Substitutions in a nanobody against hydroxymyristoyl-ACP dehydratase

The target is hydroxymyristoyl-ACP dehydratase from Bacteroidaceae: MLLENFYKIIHIKEREDGKQEIEIELNPGHVLYQGHFPGQPVVPGVCTLQIIKESAEQIASQPLQYVQIASSKFLSAINPLETPLLQLFIRLEKTEEHLFKLQAEGICNGKEFIKLKAVLMASKYQ

The starting nanobody, numbered sequentially rather than by an antibody scheme: QVQLQESGGGLVQAGGSLRLSCAASGSISSIDEAGWYRQAPGKQREFVAISIAGLDLYAGSVKGRFTISRDNAKNTVYLQMNSLEPEDTAVYYCNVDIDFKEYWGQGTQVTVSA

A model of the two together, with the target as the first chain:
């Protein structure tokens, strides 16, 4: 919801090492950037977490939610006007019923912007 | 650099128990995730158990029989395997993640005879 018209997934490609490569195009004109921050748009860290979750939902073909974030590093800020393209590398491993281990890293303009390890759960079975 | 040393494998009759150990040494800040995977001949490596973010998670085929645990003071991860079945025969690999770097042990053979 919050991320409507914020970005789009361009490609999803499975790599030989079992990770999924996802190419993301940000919308640099999104209204959120008027407030975050005027004159210097920056992708909020919570939005990058949401993008990763929604990418994992595409990989798993079902709705997911974060159960626990084991670790995260926010390594660089993303200015969508400088480059709107992100690459994500996601490993999603089913563990127990309805639970997934998530490993993700994001690259923007050759720089890492996030590394994430988390547990996700299938949302459909409330 | 982190090195993992696995031990505790061997031959056991069905219904028996084994305890695997995986000792981590070297430059260890904190273990974000620790786990056990296994690979039977001709099969892909599969998930067995993982300790992550305060959760202990198990593959359905081992849940209730296997228990993962840690001793953080010794930087050691354990897998207690009870009620072993011939289908548990595999090379068991320890895996840890420290500061987003993944480390694997060399593997220890577990053989369960009928």
């Amino acid at each position: 919801m919050l991320l409507e018209n914020f970005y789009k997934i361009i490609h999803i490609k499975e790599r030989e090492d079992g990770k999924q490569e996802i190419e993301i195009e940000l919308n640099p004109g999104h209204v959120l950037y008027q407030g975050h921050f005027p004159g210097q748009p920056v992708v909020p860290g919570v939005c990058t977490l949401q993008i990763i979750k929604e990418s994992a939902e595409q990989i798993a073909s079902q709705p997911l939610q974060y159960v626990q974030i084991a670790s995260s590093k926010f390594l660089s800020a993303i200015n969508p006007l400088e480059t709107p393209l992100l690459q994500l590398f996601i490993r999603l491993e089913k563990t127990e019923e309805h639970l997934f281990k998530l490993q993700a890293e994001g690259i923007c303009n050759g720089k890492e912007f996030i590394k994430l390890k988390a547990v996700l759960m299938a949302s459909k079975y409330q | 650099q982190v090195q993992l040393q696995e031990s505790g494998g061997g031959l056991v009759q069905a219904g028996g128990s084994l305890r695997l150990s995986c000792a981590a040494s070297g430059s260890i800040s904190s273990i974000d995730e620790a786990g056990w995977y296994r690979q039977a001949p001709g099969k892909q490596r599969e998930f067995v158990a993982i300790s992550i973010a305060g959760l202990d998670l198990y593959a359905g085929s081992v849940k209730g029989r296997f228990t993962i645990s840690r001793d953080n003071a010794k930087n050691t991860v354990y897998l207690q395997m009870n009620s072993l079945e011939p289908e548990d025969t595999a090379v068991y690999y320890c895996n840890v993640d420290i500061d987003f770097k993944e480390y694997w042990g060399q593997g220890t053979q577990v053989t369960v005879s009928a």

Every structure and binding effect described here is a computational prediction, not a measurement.

The first mutant changes Y to F at position 58, F to A at 100 and E to D at 102. It is strongly disfavored by the calculation, which finds no reliable placement for it. In the starting design, F100 of CDR3 lies against the target's S71, S72, K73, K115 and L116, a patch alanine is too small to cover. That is the likeliest cause, since the nanobody's Y58 hydrogen-bonds to target E96 through its backbone and its E102 only grazes target Q103.

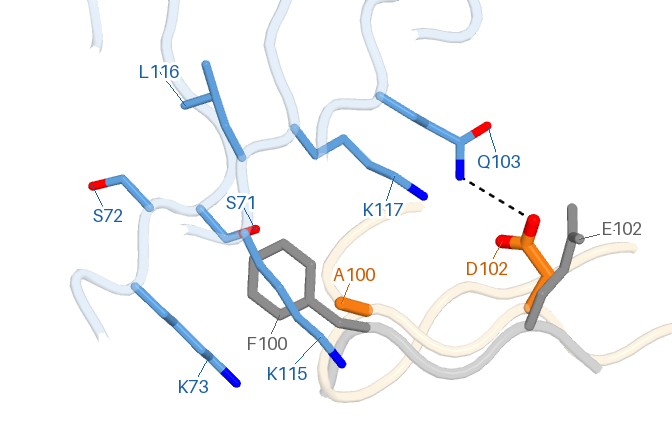
F to A at 100 and E to D at 102, with old side chains gray, new ones orange and target residues, including K73, Q103 and K115, blue. Each close-up shows one of several predicted models, with close polar atoms joined by dashes; some don't hold up in repeat predictions, and the text doesn't count them.

With A to V at position 53, L to S at 55 and F to Y at 100, the modelled interface deteriorates sharply, leaving no dependable pose. In CDR2, A53 originally rests on target Q68 and A70, and L55 on target V119. Crowding by valine, lost hydrophobic contact at 55 or the new hydroxyl at 100 could each be responsible.

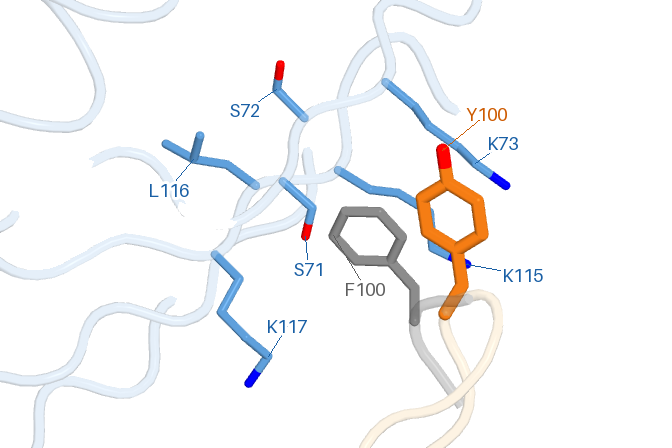
F to Y at 100, overlaid on the earlier pose, with target S71 to K73 and K115 to K117.

D to S at position 56 leaves the prediction essentially unchanged. Either residue only brushes target E96, and although a hydrogen bond from framework Y37 to target K101 disappears, there is little net effect. The starting sequence remains the working design.

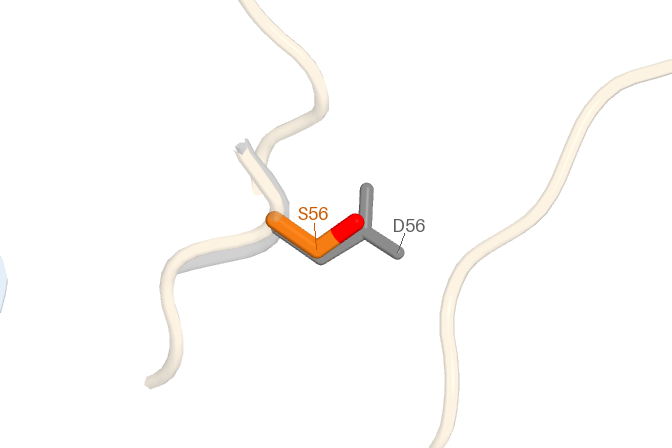
D to S at 56, with no target residue near enough to be drawn.

For F to L at position 100 alone, the predicted effect is strongly negative, and the nanobody cannot be placed with confidence. Leucine is hydrophobic too, so the phenylalanine's size and flat shape probably matter, giving it a broad face to lay against the strands around target K73 and K115.

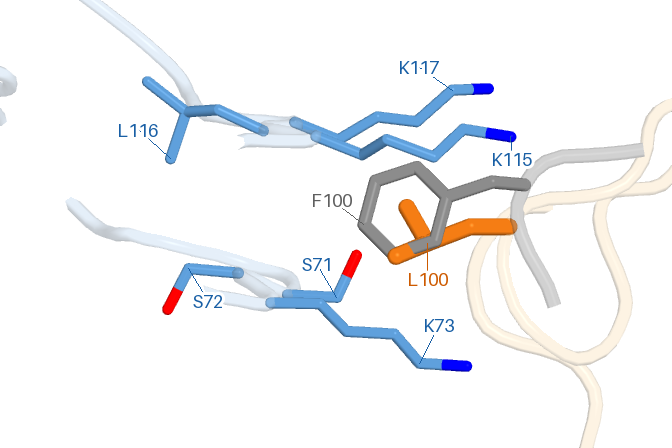
F to L at 100 beside target S71 to K73 and K115 to K117.

A mutant with E to Q at position 33, L to K at 57 and F to S at 100 is expected to be a much weaker binder, and has no credible pose. Besides losing the ring, it neutralizes CDR1's E33, which formed salt bridges with target K101 and K117. It also puts a charge where L57 leaned on target T95 and E96.

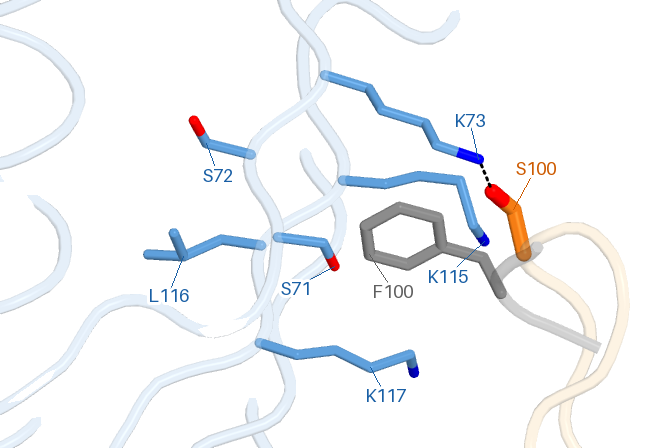
F to S at 100 among target residues including S71, K73 and K115.

Combining E to D at position 33, L to R at 57 and Y to Q at 58 is heavily disfavored by the calculation. The placement becomes uncertain even with the nanobody's F100 intact. The original residues engaged target K101, K117, T95 and E96, so something in that region seems to matter as well.

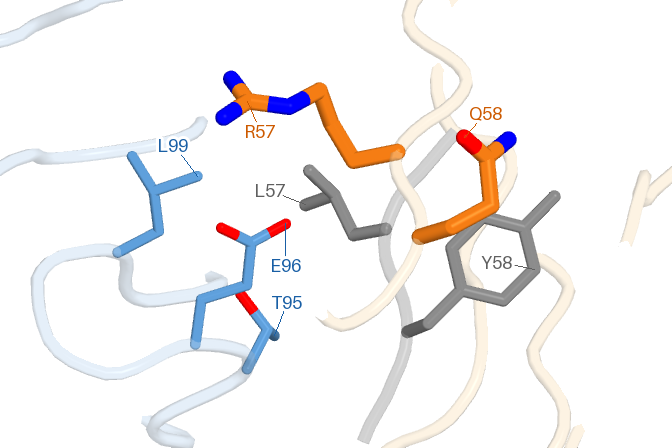
L to R at 57 and Y to Q at 58 near target T95, E96 and L99.

With D to N at position 32, I to V at 50 and G to Q at 54, the modelled interface improves greatly. Where D32 hardly reached target S71, N32 sits against it and makes a hydrogen bond, a natural pairing of amide and serine. The smaller V50 draws back from target K101, and Q54 gains a faint contact with target Q68. The gain cannot be assigned to one substitution, and all three enter the working design.

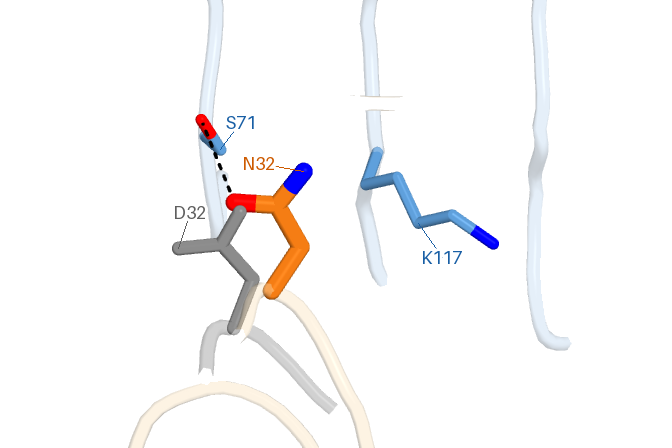
D to N at 32 with target S71 and K117.

For N to T at position 32, A to Y at 53 and F to L at 100, the predicted effect is negative. The nanobody shifts to another pose, so its contacts at these positions are replaced. T32 meets target F74, Y53 lies on target V42, F74, S76 and A77 while bonding to the V43 backbone, and L100 finds target V46, L49 and Y66. This new packing apparently does not repay the loss of the old site.

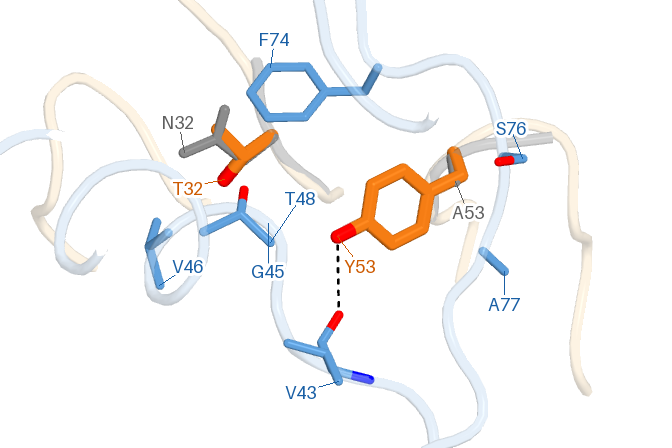
A to Y at 53 and N to T at 32, with the old binder overlaid on the new pose, near target V43, F74, S76 and A77.

A mutant carrying N to D at position 32, E to D at 33 and A to G at 53 is favored by the calculation and becomes the working design. The shorter D33 keeps both salt bridges to target K101 and K117, although the hydrogen bonds from position 32 to target S71 and from Y37 to target K101 are lost. In CDR2, I52 gains a backbone hydrogen bond to target Q68, L55 packs against that glutamine, and L57 reaches target V119. Removing the methyl at 53 may let the loop settle closer.

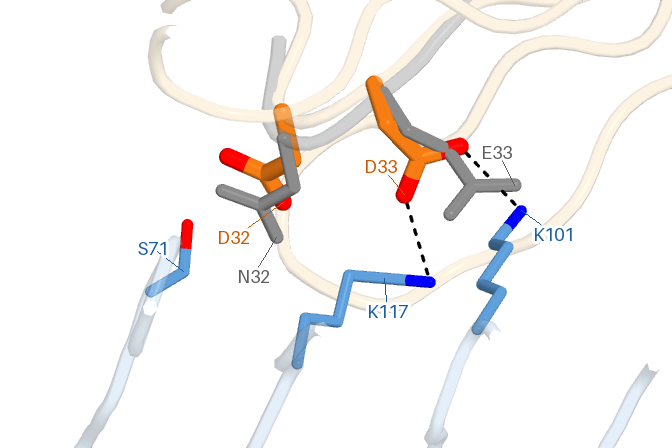
E to D at 33 and N to D at 32 with target S71, K101 and K117.

When D goes to N at position 33, Y to N at 58 and D to G at 97, the modelled interface deteriorates severely and no trustworthy pose emerges. The nanobody's D33 and D97 both paired with target K117, and D33 with K101 as well. Stripping these lysines of their acidic partners is a plausible cause.

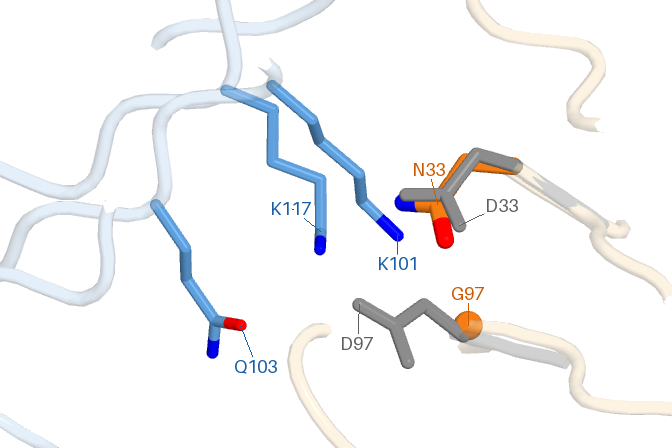
D to N at 33 and D to G at 97, overlaid on the earlier pose, with target K101, Q103 and K117.

Substituting D to E at position 33, G to S at 53 and D to V at 97 is expected to give a far weaker binder, with no convincing placement. Earlier designs accommodated glutamate at 33, so suspicion falls on valine, which cannot form a salt bridge to target K117. Serine may also crowd CDR2.

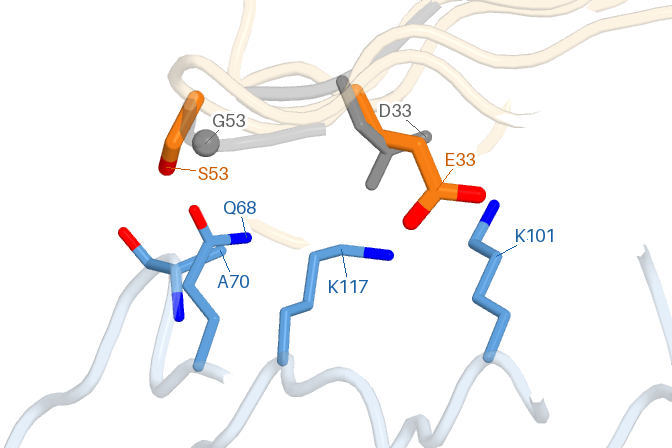
D to E at 33 and G to S at 53, overlaid on the earlier pose, with target Q68, A70, K101 and K117.

Q to L at position 54, L to K at 57 and F to Q at 100 have a large negative predicted effect, and the pose is unresolved. In the working design Q54 bonds to target Q68 through its backbone, which leucine could also do. The polar replacements at the packing positions 57 and 100 are the likelier problem.

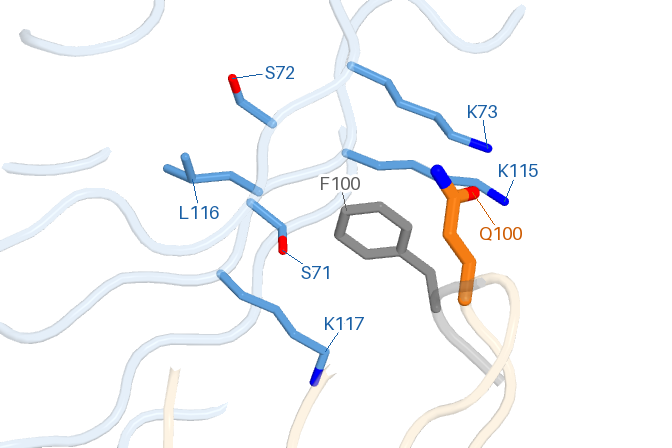
F to Q at 100, overlaid on the earlier pose, with target S71 to K73 and K115 to K117.

With D to N at position 32 alone, the mutant is expected to be a stronger binder, and it becomes the working design. A glancing contact with target S71 again turns into packing and a hydrogen bond. This isolates the benefit of asparagine, and suggests that the earlier gain with D33 and G53 came despite its removal.

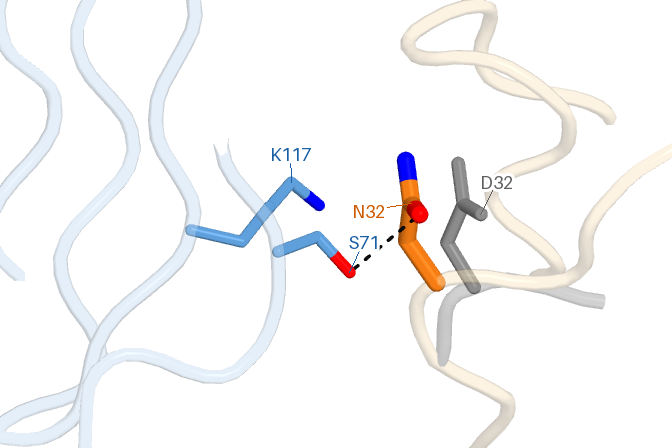
D to N at 32 beside target S71 and K117.

L to R at position 57, also alone, is strongly disfavored by the calculation, which yields no reliable complex. Leucine fitted against target T95, E96 and V119. The glutamate might seem to invite a positive charge, but it already pairs with framework K63, and this spot appears to need compact nonpolar packing. That also fits the earlier mutants with lysine or arginine here.

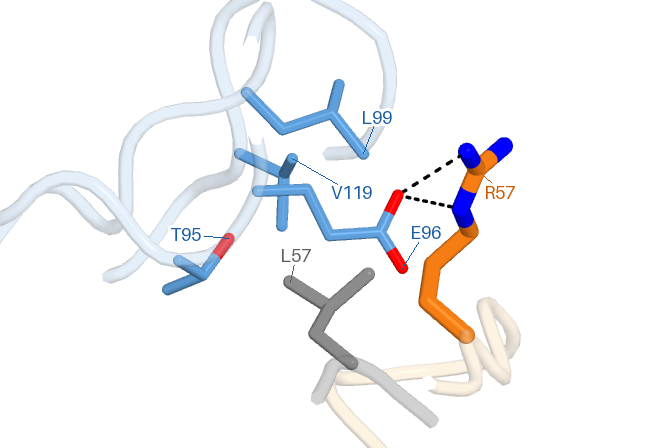
L to R at 57 with target T95, E96, L99 and V119.

After N to D at position 32, G to K at 53 and D to N at 97, the modelled interface deteriorates. N97 still lies against target K117 but loses the salt bridge, while K53 adds packing on target Q68 and A70. D32 does hydrogen-bond to target S71 this time, so that bond is not exclusive to asparagine. The lost charge at 97 may contribute, as may either other substitution.

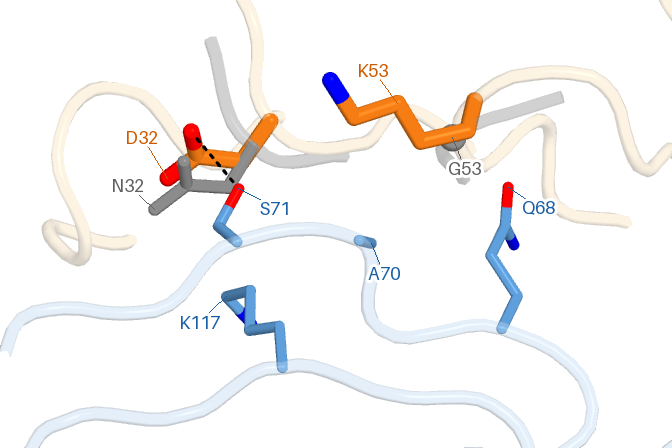
N to D at 32 and G to K at 53 with target Q68, A70, S71 and K117.

For L to D at position 55, D to R at 56 and D to R at 99, the predicted effect is very negative, with no secure placement. A carboxylate replaces the leucine that covered target Q68 and V119, and arginine replaces the acid paired with target K73. Lost packing and charge repulsion are both reasonable explanations.

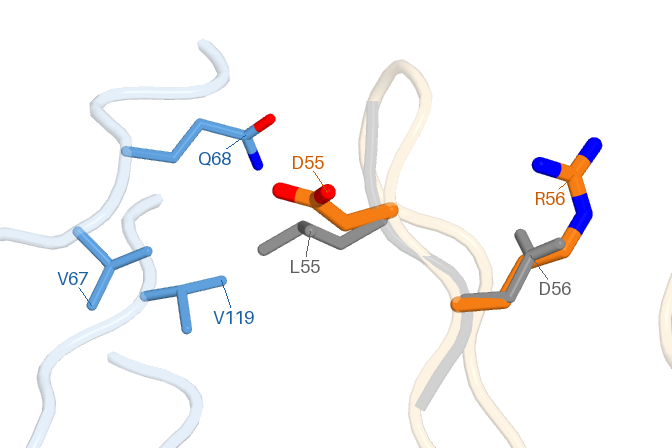
L to D at 55 and D to R at 56, overlaid on the earlier pose, with target V67, Q68 and V119.

I to L at position 52 is disfavored by the calculation. Leucine keeps the backbone hydrogen bond to target Q68 and the packing against target A70, K101 and V119, so the contacts do not explain the decline.

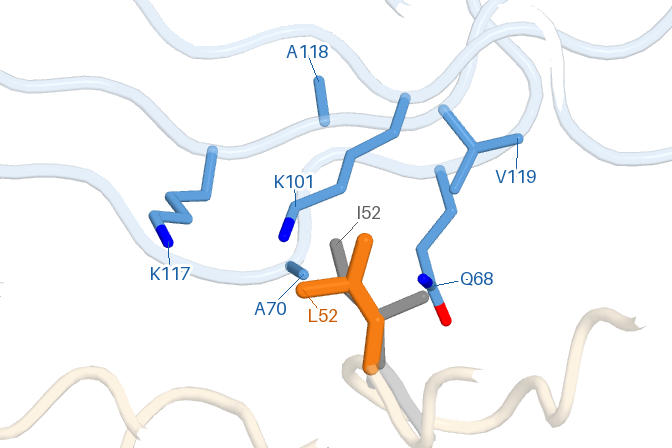
I to L at 52 among target residues including Q68, A70, K101 and V119.

The best design carries D to N at position 32, E to D at 33, I to V at 50, A to G at 53 and G to Q at 54. Its interface is confidently modelled, and it is expected to be a much stronger binder than the starting nanobody.

Its sequence is: QVQLQESGGGLVQAGGSLRLSCAASGSISSINDAGWYRQAPGKQREFVAVSIGQLDLYAGSVKGRFTISRDNAKNTVYLQMNSLEPEDTAVYYCNVDIDFKEYWGQGTQVTVSA

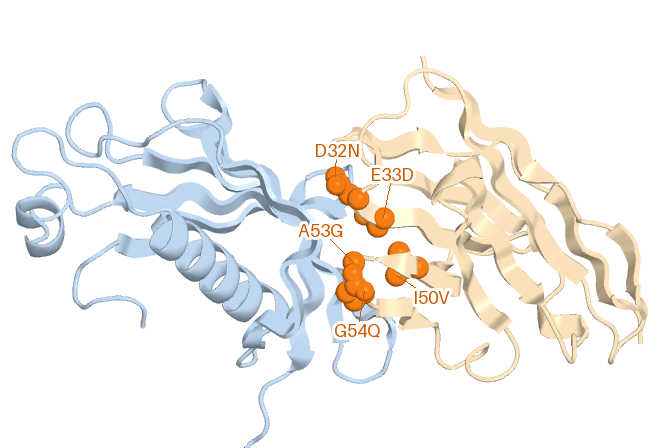
The whole final complex, with the target pale blue, the nanobody pale orange and side chains that differ from the start as orange spheres.

On these lysine-rich target strands, the predictions favor acids at nanobody positions 33, 97 and 99, facing target K101, K117 and K73. They favor phenylalanine at 100, spread over target S71 to K73 and K115 to K117, and asparagine over aspartate at 32, beside target S71. In CDR2, the preferred design has aliphatic I52, L55 and L57 around target V119, a small residue at 53, and backbone hydrogen bonds to target Q68 and E96. Framework Y37, F47 and K63, never varied, contact the target's stretch from E93 to E96.

The clearest things to avoid, each tested alone, are leucine at 100, arginine at 57 and, less severely, leucine at 52. The predictions also argue against other replacements at 100, polar residues at 55 and removing the acids at 33, 97 or 99, though that evidence comes only from mutants with several substitutions.